The starting design was a 76-residue minibinder, modelled against a bacterial cupin type-2 domain-containing protein.

Target: MSNLFTNLPNDLSNEVFTDLVTSHSVRIERIVSSGQSSPESGWYDQDENEWVLVLEGFGTIIFEDGTEKTLCKGDYLTIPAHQKHKVSKTDPDNLTIWLAVFY

Starting binder: DAEARARRAIERLERLAADLEAGDAEKYSYRYLYRNYRQVQVKYGRAPGLSPEVRRRIVAVVPRFQEALRRWLEAR

A model of the two together, with the target as the first chain:
């Protein structure tokens, strides 16, 4: 029996990733953030499609073309493979809990 | 093709490991480092049909990267 809102990490100096499902064809992760953001370099250019949902807090995703999308509780989006992006902001005052599916 | 994508992912992770070992990784977010590592470890490490050469490279780079990241984080 598992719950995405329990067993939250105590040390959030970095984001914490927890595998929920792992296989070569699909991955599901919980990510817990506390104000982290990406530095200027290191755009994500991943081979998988990513469907991402915010369950608590908020996070802003920036794309290489400068488009920004801020996801709050209940918001989701799909990032196609090879669409360069990074997380530019996460809620500095509360935990942000993300659910990410890679396929 | 999957073999070519795996090779590119491995090369990227090898470069990141080298940057971590050299102390030259402050330009990367932790999420970027973690995501590149997991793509090789899981997506390609569990992929069917990869050549033995590619599988050997995955087996080599994953623990190298893990140790490099651990040392980098401890030294900060």
């Amino acid at each position: 029996m598992s719950n995405l809102f329990t067993n939250l990490p105590n040390d959030l100096s970095n984001e914490v990733f927890t595998d929920l499902v792992t296989s070569h064809s699909v991955r599901i992760e919980r990510i817990v953030s506390s104000g982290q953001s990406s530095p200027e370099s290191g755009w994500y250019d991943q081979d998988e499609n990513e469907w991402v949902l915010v369950l608590e807090g908020f996070g802003t995703i920036i794309f290489e073309d400068g488009t920004e999308k801020t996801l709050c509780k209940g918001d989701y989006l799909t990032i196609p493979a090879h669409q360069k992006h990074k997380v530019s902001k996460t809620d500095p005052d509360n935990l942000t809990i993300w659910l990410a599916v890679f396929y | 093709d999957a073999e070519a994508r795996a090779r590119r992912a491995i090369e990227r992770l090898e470069r990141l490991a080298a940057d971590l070992e050299a102390g030259d990784a402050e330009k990367y977010s932790y999420r970027y480092l973690y995501r590149n590592y997991r793509q090789v470890q899981v997506k390609y490490g569990r992929a069917p049909g990869l050549s033995p050469e590619v599988r050997r490279r995955i087996v080599a780079v994953v623990p190298r990267f893990q140790e490099a990241l651990r040392r980098w984080l401890e030294a900060r």

The binder sat mainly on its second helix. At one end, its Y30, R31 and Y34 gathered around target F17. In the middle, its arginines paired with acidic side chains, and the far end reached target H24 and D47. All structures and outcomes here are computed predictions, untested by experiment.

## Positions 44 and 73

The first mutant changed Y to N at position 44 and L to F at 73. The tyrosine had packed against and hydrogen-bonded to target D47, while the leucine grazed target N14. This mutant was predicted to be the weaker binder. F73 settled against target N14, but N44 hardly reached D47, suggesting that asparagine was too short.

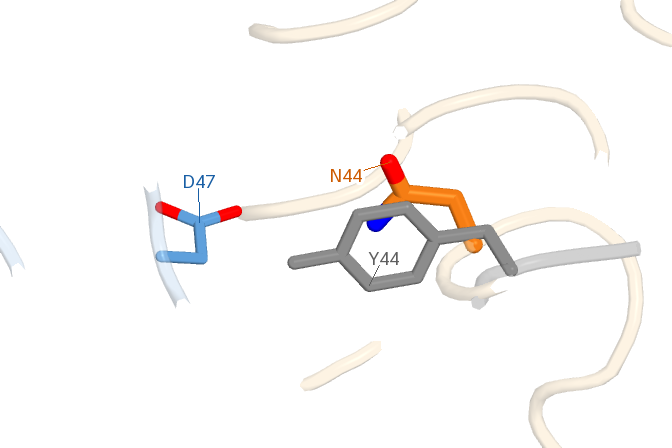
Y to N at position 44 near target D47, with the old side chain gray, the new one orange and target residues blue. The close-ups each come from a single predicted structure, whose polar contacts are dashed; only those that persist from model to model count as bonds in the text.

## Positions 34 and 47

Next came Y to F at position 34, which rested on target F17, and A to V at 47, which brushed target H24. In a word, the prediction was worse. F34 kept its packing, but V47 found no steady partner, and binder Q39 and V42 lost contacts. Either replacement could have been responsible.

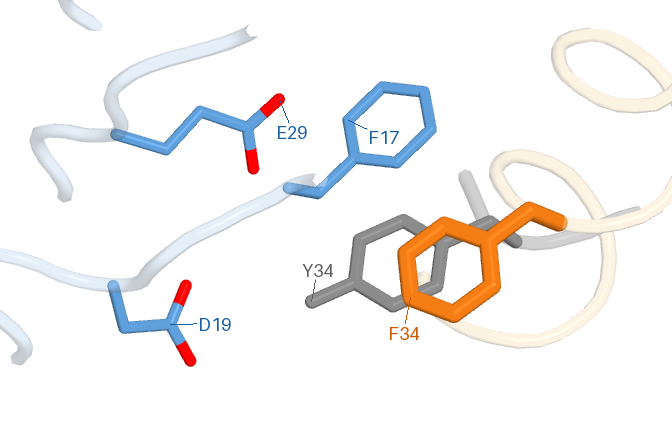
Y to F at position 34, with target F17, D19 and E29.

## Positions 32 and 34

This mutant changed Y to F at position 32, against target G42, W43 and Y44, and Y to R at 34, against target F17. The pair strengthened predicted binding and became the running best. F32 kept the same neighbors. R34 still lay on F17 and added salt bridges to target D19 and E29, which plausibly outweighed its proximity to the positive target R27.

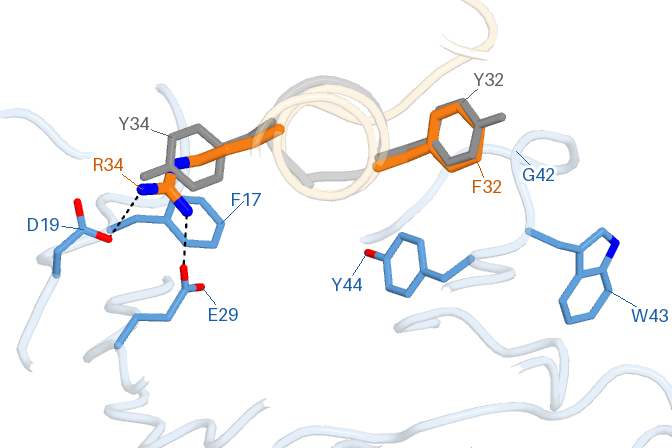
Y to F at 32 and Y to R at 34, with target F17, D19, E29 and G42 to Y44.

## Positions 46 and 48

R went to T at position 46, and P to T at 48. Both old residues touched target H24, and the arginine also hydrogen-bonded to the backbone of target T22. These replacements were expected to weaken binding. T46 stayed on H24 without the hydrogen bond, while T48 lost steady contact, perhaps because the loop needed proline's rigidity.

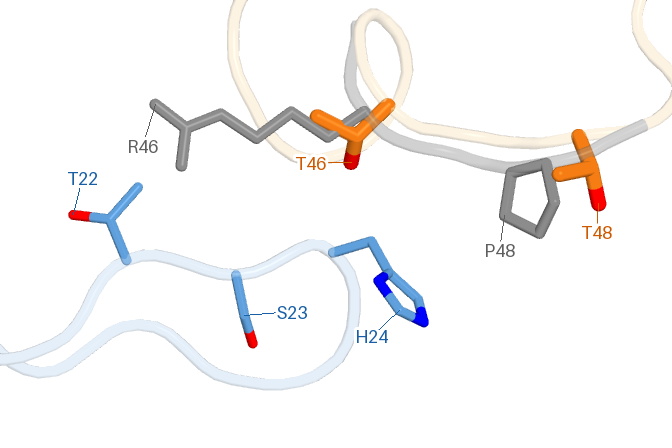
R to T at 46 and P to T at 48, with target T22, S23 and H24.

## Positions 27 and 46

Here K became Y at position 27, whose backbone bonded to target S41, and R became Q at 46, beside target T22 and H24. The modelled grip was about the same, so the running best stayed. Y27 preserved the backbone bond, and Q46 bonded to the backbone of H24 instead of T22. Position 46 may have needed polar reach more than charge.

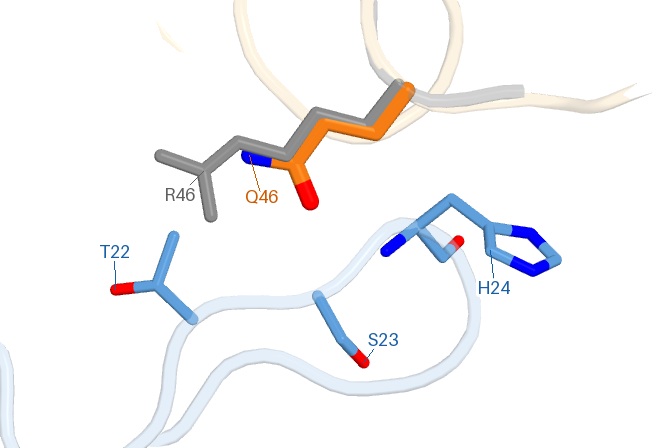
R to Q at position 46, with target T22, S23 and H24.

## Positions 9 and 26

The replacements were A to V at position 9 and E to D at 26, which only skimmed target D47 and P39, respectively. The mutant was computed to bind more weakly than the running best. Both contacts remained marginal and offered no explanation.

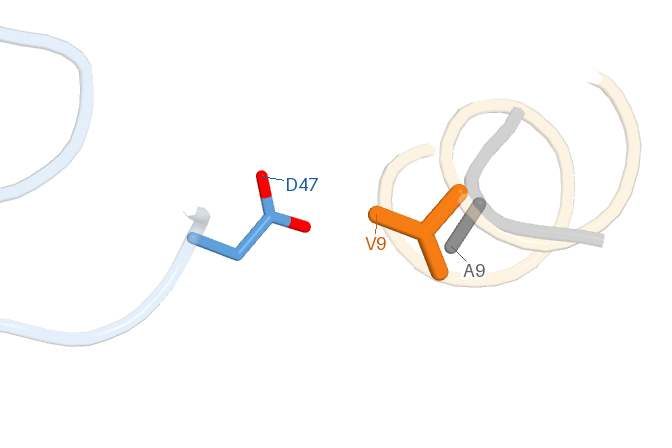
A to V at position 9, with target D47.

## Positions 30 and 42

Y changed to M at position 30, against target N14 and F17, and V to K at 42, against target T22, S23 and R27. The forecast was far worse, with no reliable binding arrangement found. Losing an aromatic ring and putting a positive charge beside target R27 were both possible causes.

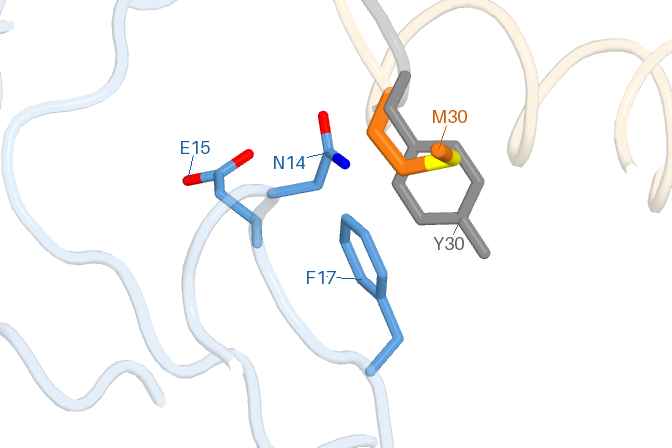
Y to M at position 30, with target N14, E15 and F17.

## Positions 32 and 43

This mutant took F to W at position 32, on target G42 to Y44, and K to N at 43, on target D47 and E48. Predicted binding fell sharply. W32 lost G42, N43 scarcely met E48, and binder R46 let go of the target. A short, neutral side chain probably suited the acidic loop poorly, though the bulkier tryptophan may have contributed.

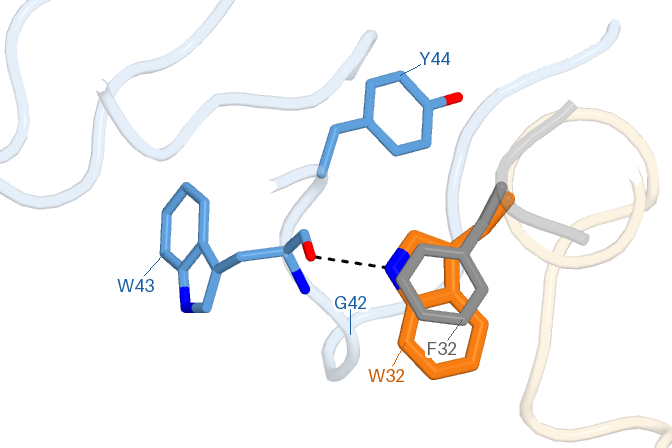
F to W at position 32, with target G42, W43 and Y44.

## Positions 9 and 38

Next were A to R at position 9, barely within reach of target D47, and R to K at 38, which paired with target D19 close to target R27. The pair was expected to tighten binding, and it joined the running best. R9 formed salt bridges with target D45 and D47 and a hydrogen bond to the D45 backbone. K38 kept the D19 bridge and packed against R27. Added attraction and eased repulsion may both have helped.

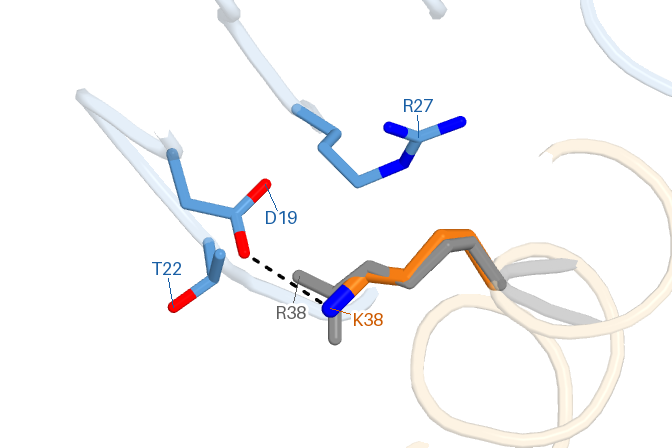
R to K at position 38, with target D19, T22 and R27.

## Positions 9 and 12

R became E at position 9, which bridged target D45 and D47, and R became I at 12, which grazed target W43 and D45. The modelled grip was much worse. E9 faced the like charge of D47, and I12 had no steady contact. Binder R5 picked up a bridge to D47, apparently too little to offset the charge reversal.

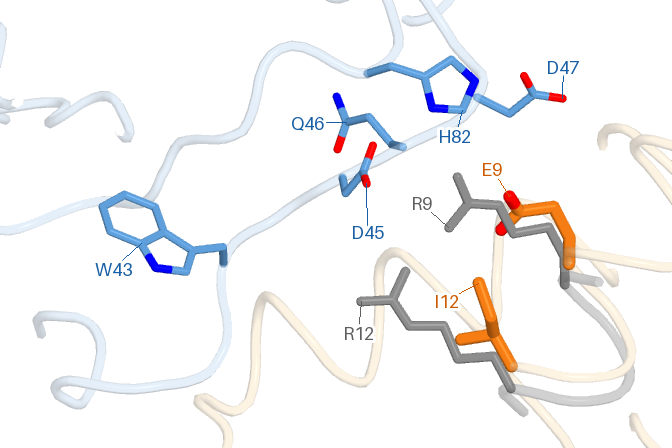
R to E at 9 and R to I at 12, with target W43, D45 and D47.

## Positions 27 and 39

K went to R at position 27, lightly touching target P39 and S41, and Q to V at 39, which lay along target Q46 to E48 and bonded to the D47 backbone. This was the weaker binder in the prediction. R27 made a backbone bond to target S41, but V39 barely reached the target. Valine's inability to make a side-chain hydrogen bond likely mattered.

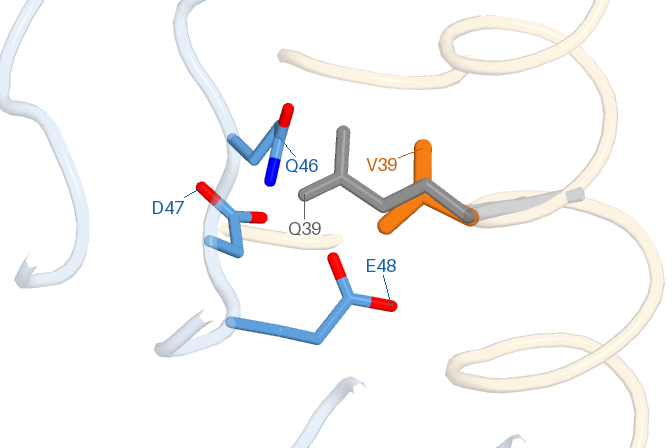
Q to V at position 39, with target Q46, D47 and E48.

## Positions 31 and 32

This mutant changed R to Y at position 31 and F to M at 32. The arginine had bridged target E15 and touched F17, I31 and Y44, while the phenylalanine covered target G42 to Y44. The computed verdict was worse. Y31 lost E15 and I31, and M32 retained only Y44, so both charge pairing and packing seemed to suffer.

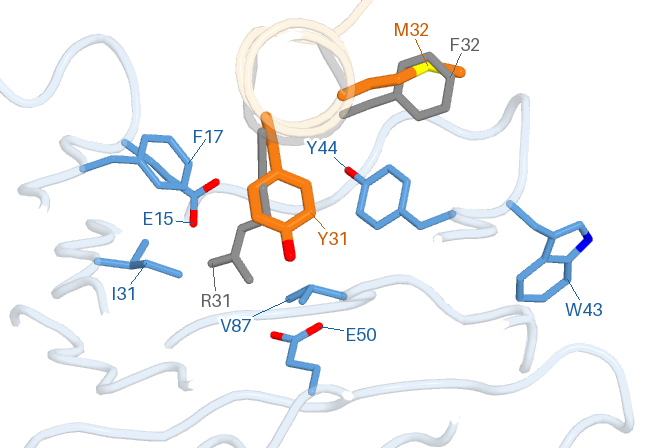
R to Y at 31 and F to M at 32, with target E15, F17, I31, W43 and Y44.

## Positions 39 and 43

Q became M at position 39 and K became M at 43. Both had packed on target D47 and E48, with hydrogen bonds to the target at D47 and H24, respectively. The replacements greatly weakened predicted binding. M39 kept some packing without its bond, and M43 made no lasting contact. Similar length was apparently no substitute for polarity.

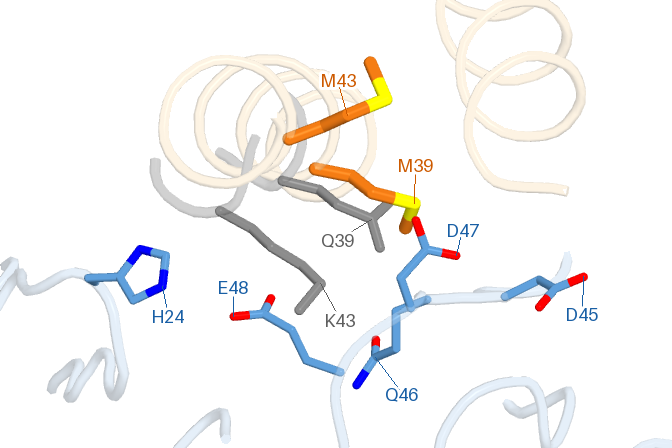
Q to M at 39 and K to M at 43, with target H24, Q46, D47 and E48.

## Positions 34 and 43

R returned to Y at position 34, which touched target F17, D19 and E29, and K changed to L at 43, beside target H24, D47 and E48. Binding was expected to be far weaker. Y34 kept only F17, and L43 disengaged. Binder R35 regained a bridge to target E29, but removing positive charges from this acidic surface probably cost more.

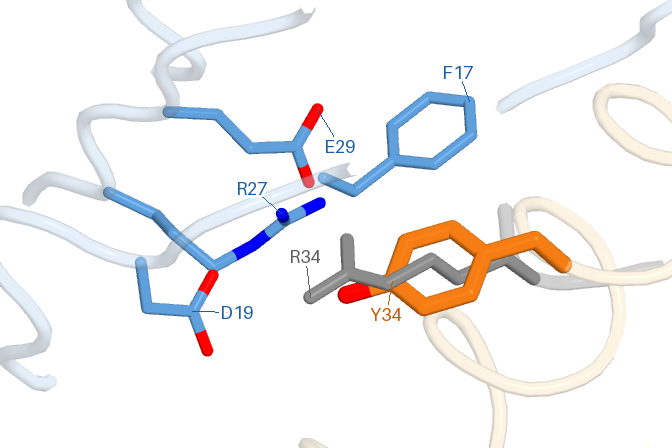
R to Y at position 34, with target F17, D19, R27 and E29.

## Positions 5 and 29

R went to P at position 5, which brushed target D47, and S to E at 29, which brushed target P39 and Y44. The modelled grip improved, making this the running best. P5 stayed peripheral, while binder E29 hydrogen-bonded to target S38 and Y44 and packed against them and P39. Those gains seemed to outweigh repulsion from target E15 and the loss of binder R9's bridge to D45.

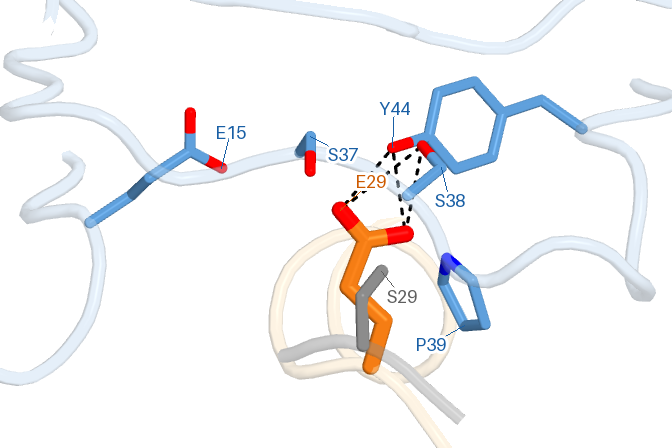
S to E at position 29, with target E15, S38, P39 and Y44.

## Positions 35 and 38

This mutant changed R to A at position 35 and K to E at 38. The arginine had bridged target E50, bonded to Q46 and H85, and packed on Y44 and F102. The lysine had paired with target D19. The prediction was much worse, yielding no trustworthy pose. Stripping out the arginine's network or placing an acid near D19 could each explain that.

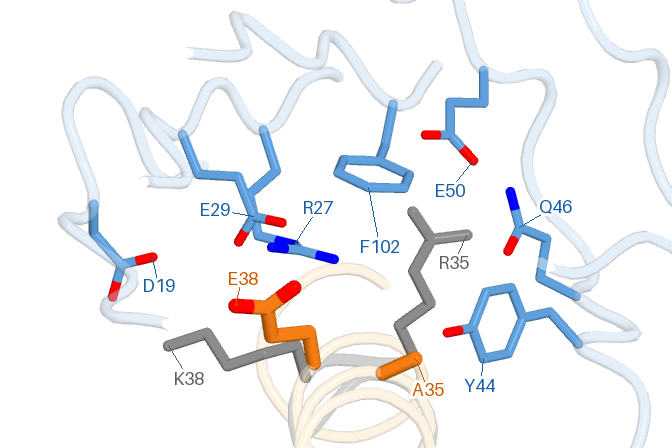
R to A at 35 and K to E at 38, overlaid on the earlier design's pose, with target D19, Y44, Q46, E50 and F102.

## Positions 27 and 29

K became R at position 27, which had no steady contact, and E became F at 29, which bonded to target S38 and Y44. The pair weakened predicted binding. R27 only grazed the target. F29 packed on target S38 and P39 but lost the hydrogen bonds, suggesting that this site favored a polar partner.

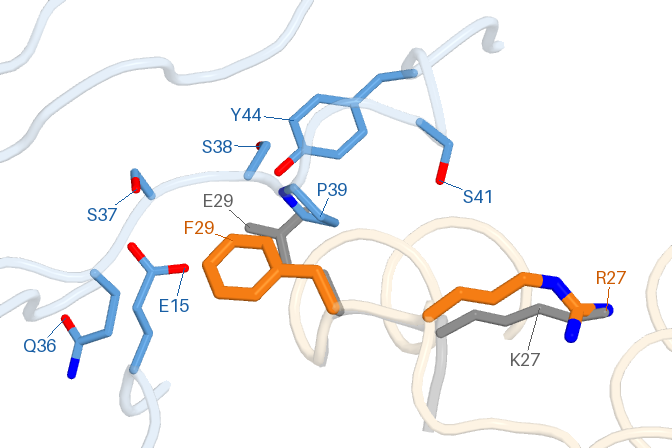
K to R at 27 and E to F at 29, with target S38, P39, S41 and Y44.

## What the predictions favor

The best design overall carried P5, R9, E29, F32, R34 and K38. It had a confidently modelled interface and was predicted to bind far better than the start.

Final binder: DAEAPARRRIERLERLAADLEAGDAEKYEYRFLRRNYKQVQVKYGRAPGLSPEVRRRIVAVVPRFQEALRRWLEAR

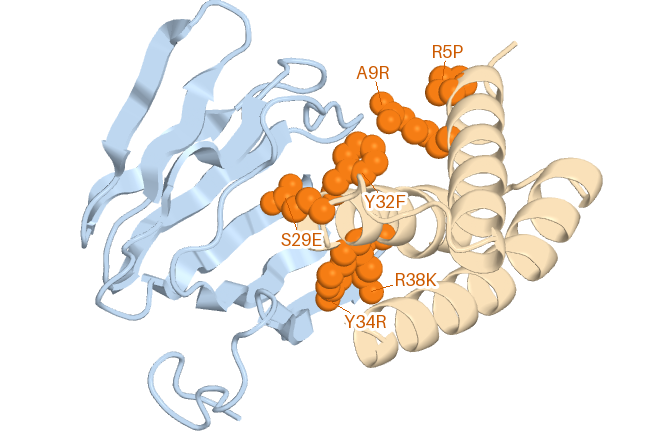
The final complex, with the target pale blue, the binder pale orange and the changed side chains as orange spheres.

The predictions favor long, positive side chains facing this target's acids: binder R9 and K43 at target D47, R31 at E15, R34 and K38 at D19, and R35 at E50. They also favor packing from binder Y30 on target F17, F32 on target Y44, and V42 beside target R27. Hydrogen-bonding side chains suit binder positions 29, 39, 44 and 46.

Because replacements came in pairs, individual effects remain inferences. Still, the predictions argue against acids at binder positions 9 and 38, against shortening the polar side chains that reach the target, and against nonpolar residues at 29, 39 and 43. Every mutant that replaced binder K43 was predicted to bind far worse.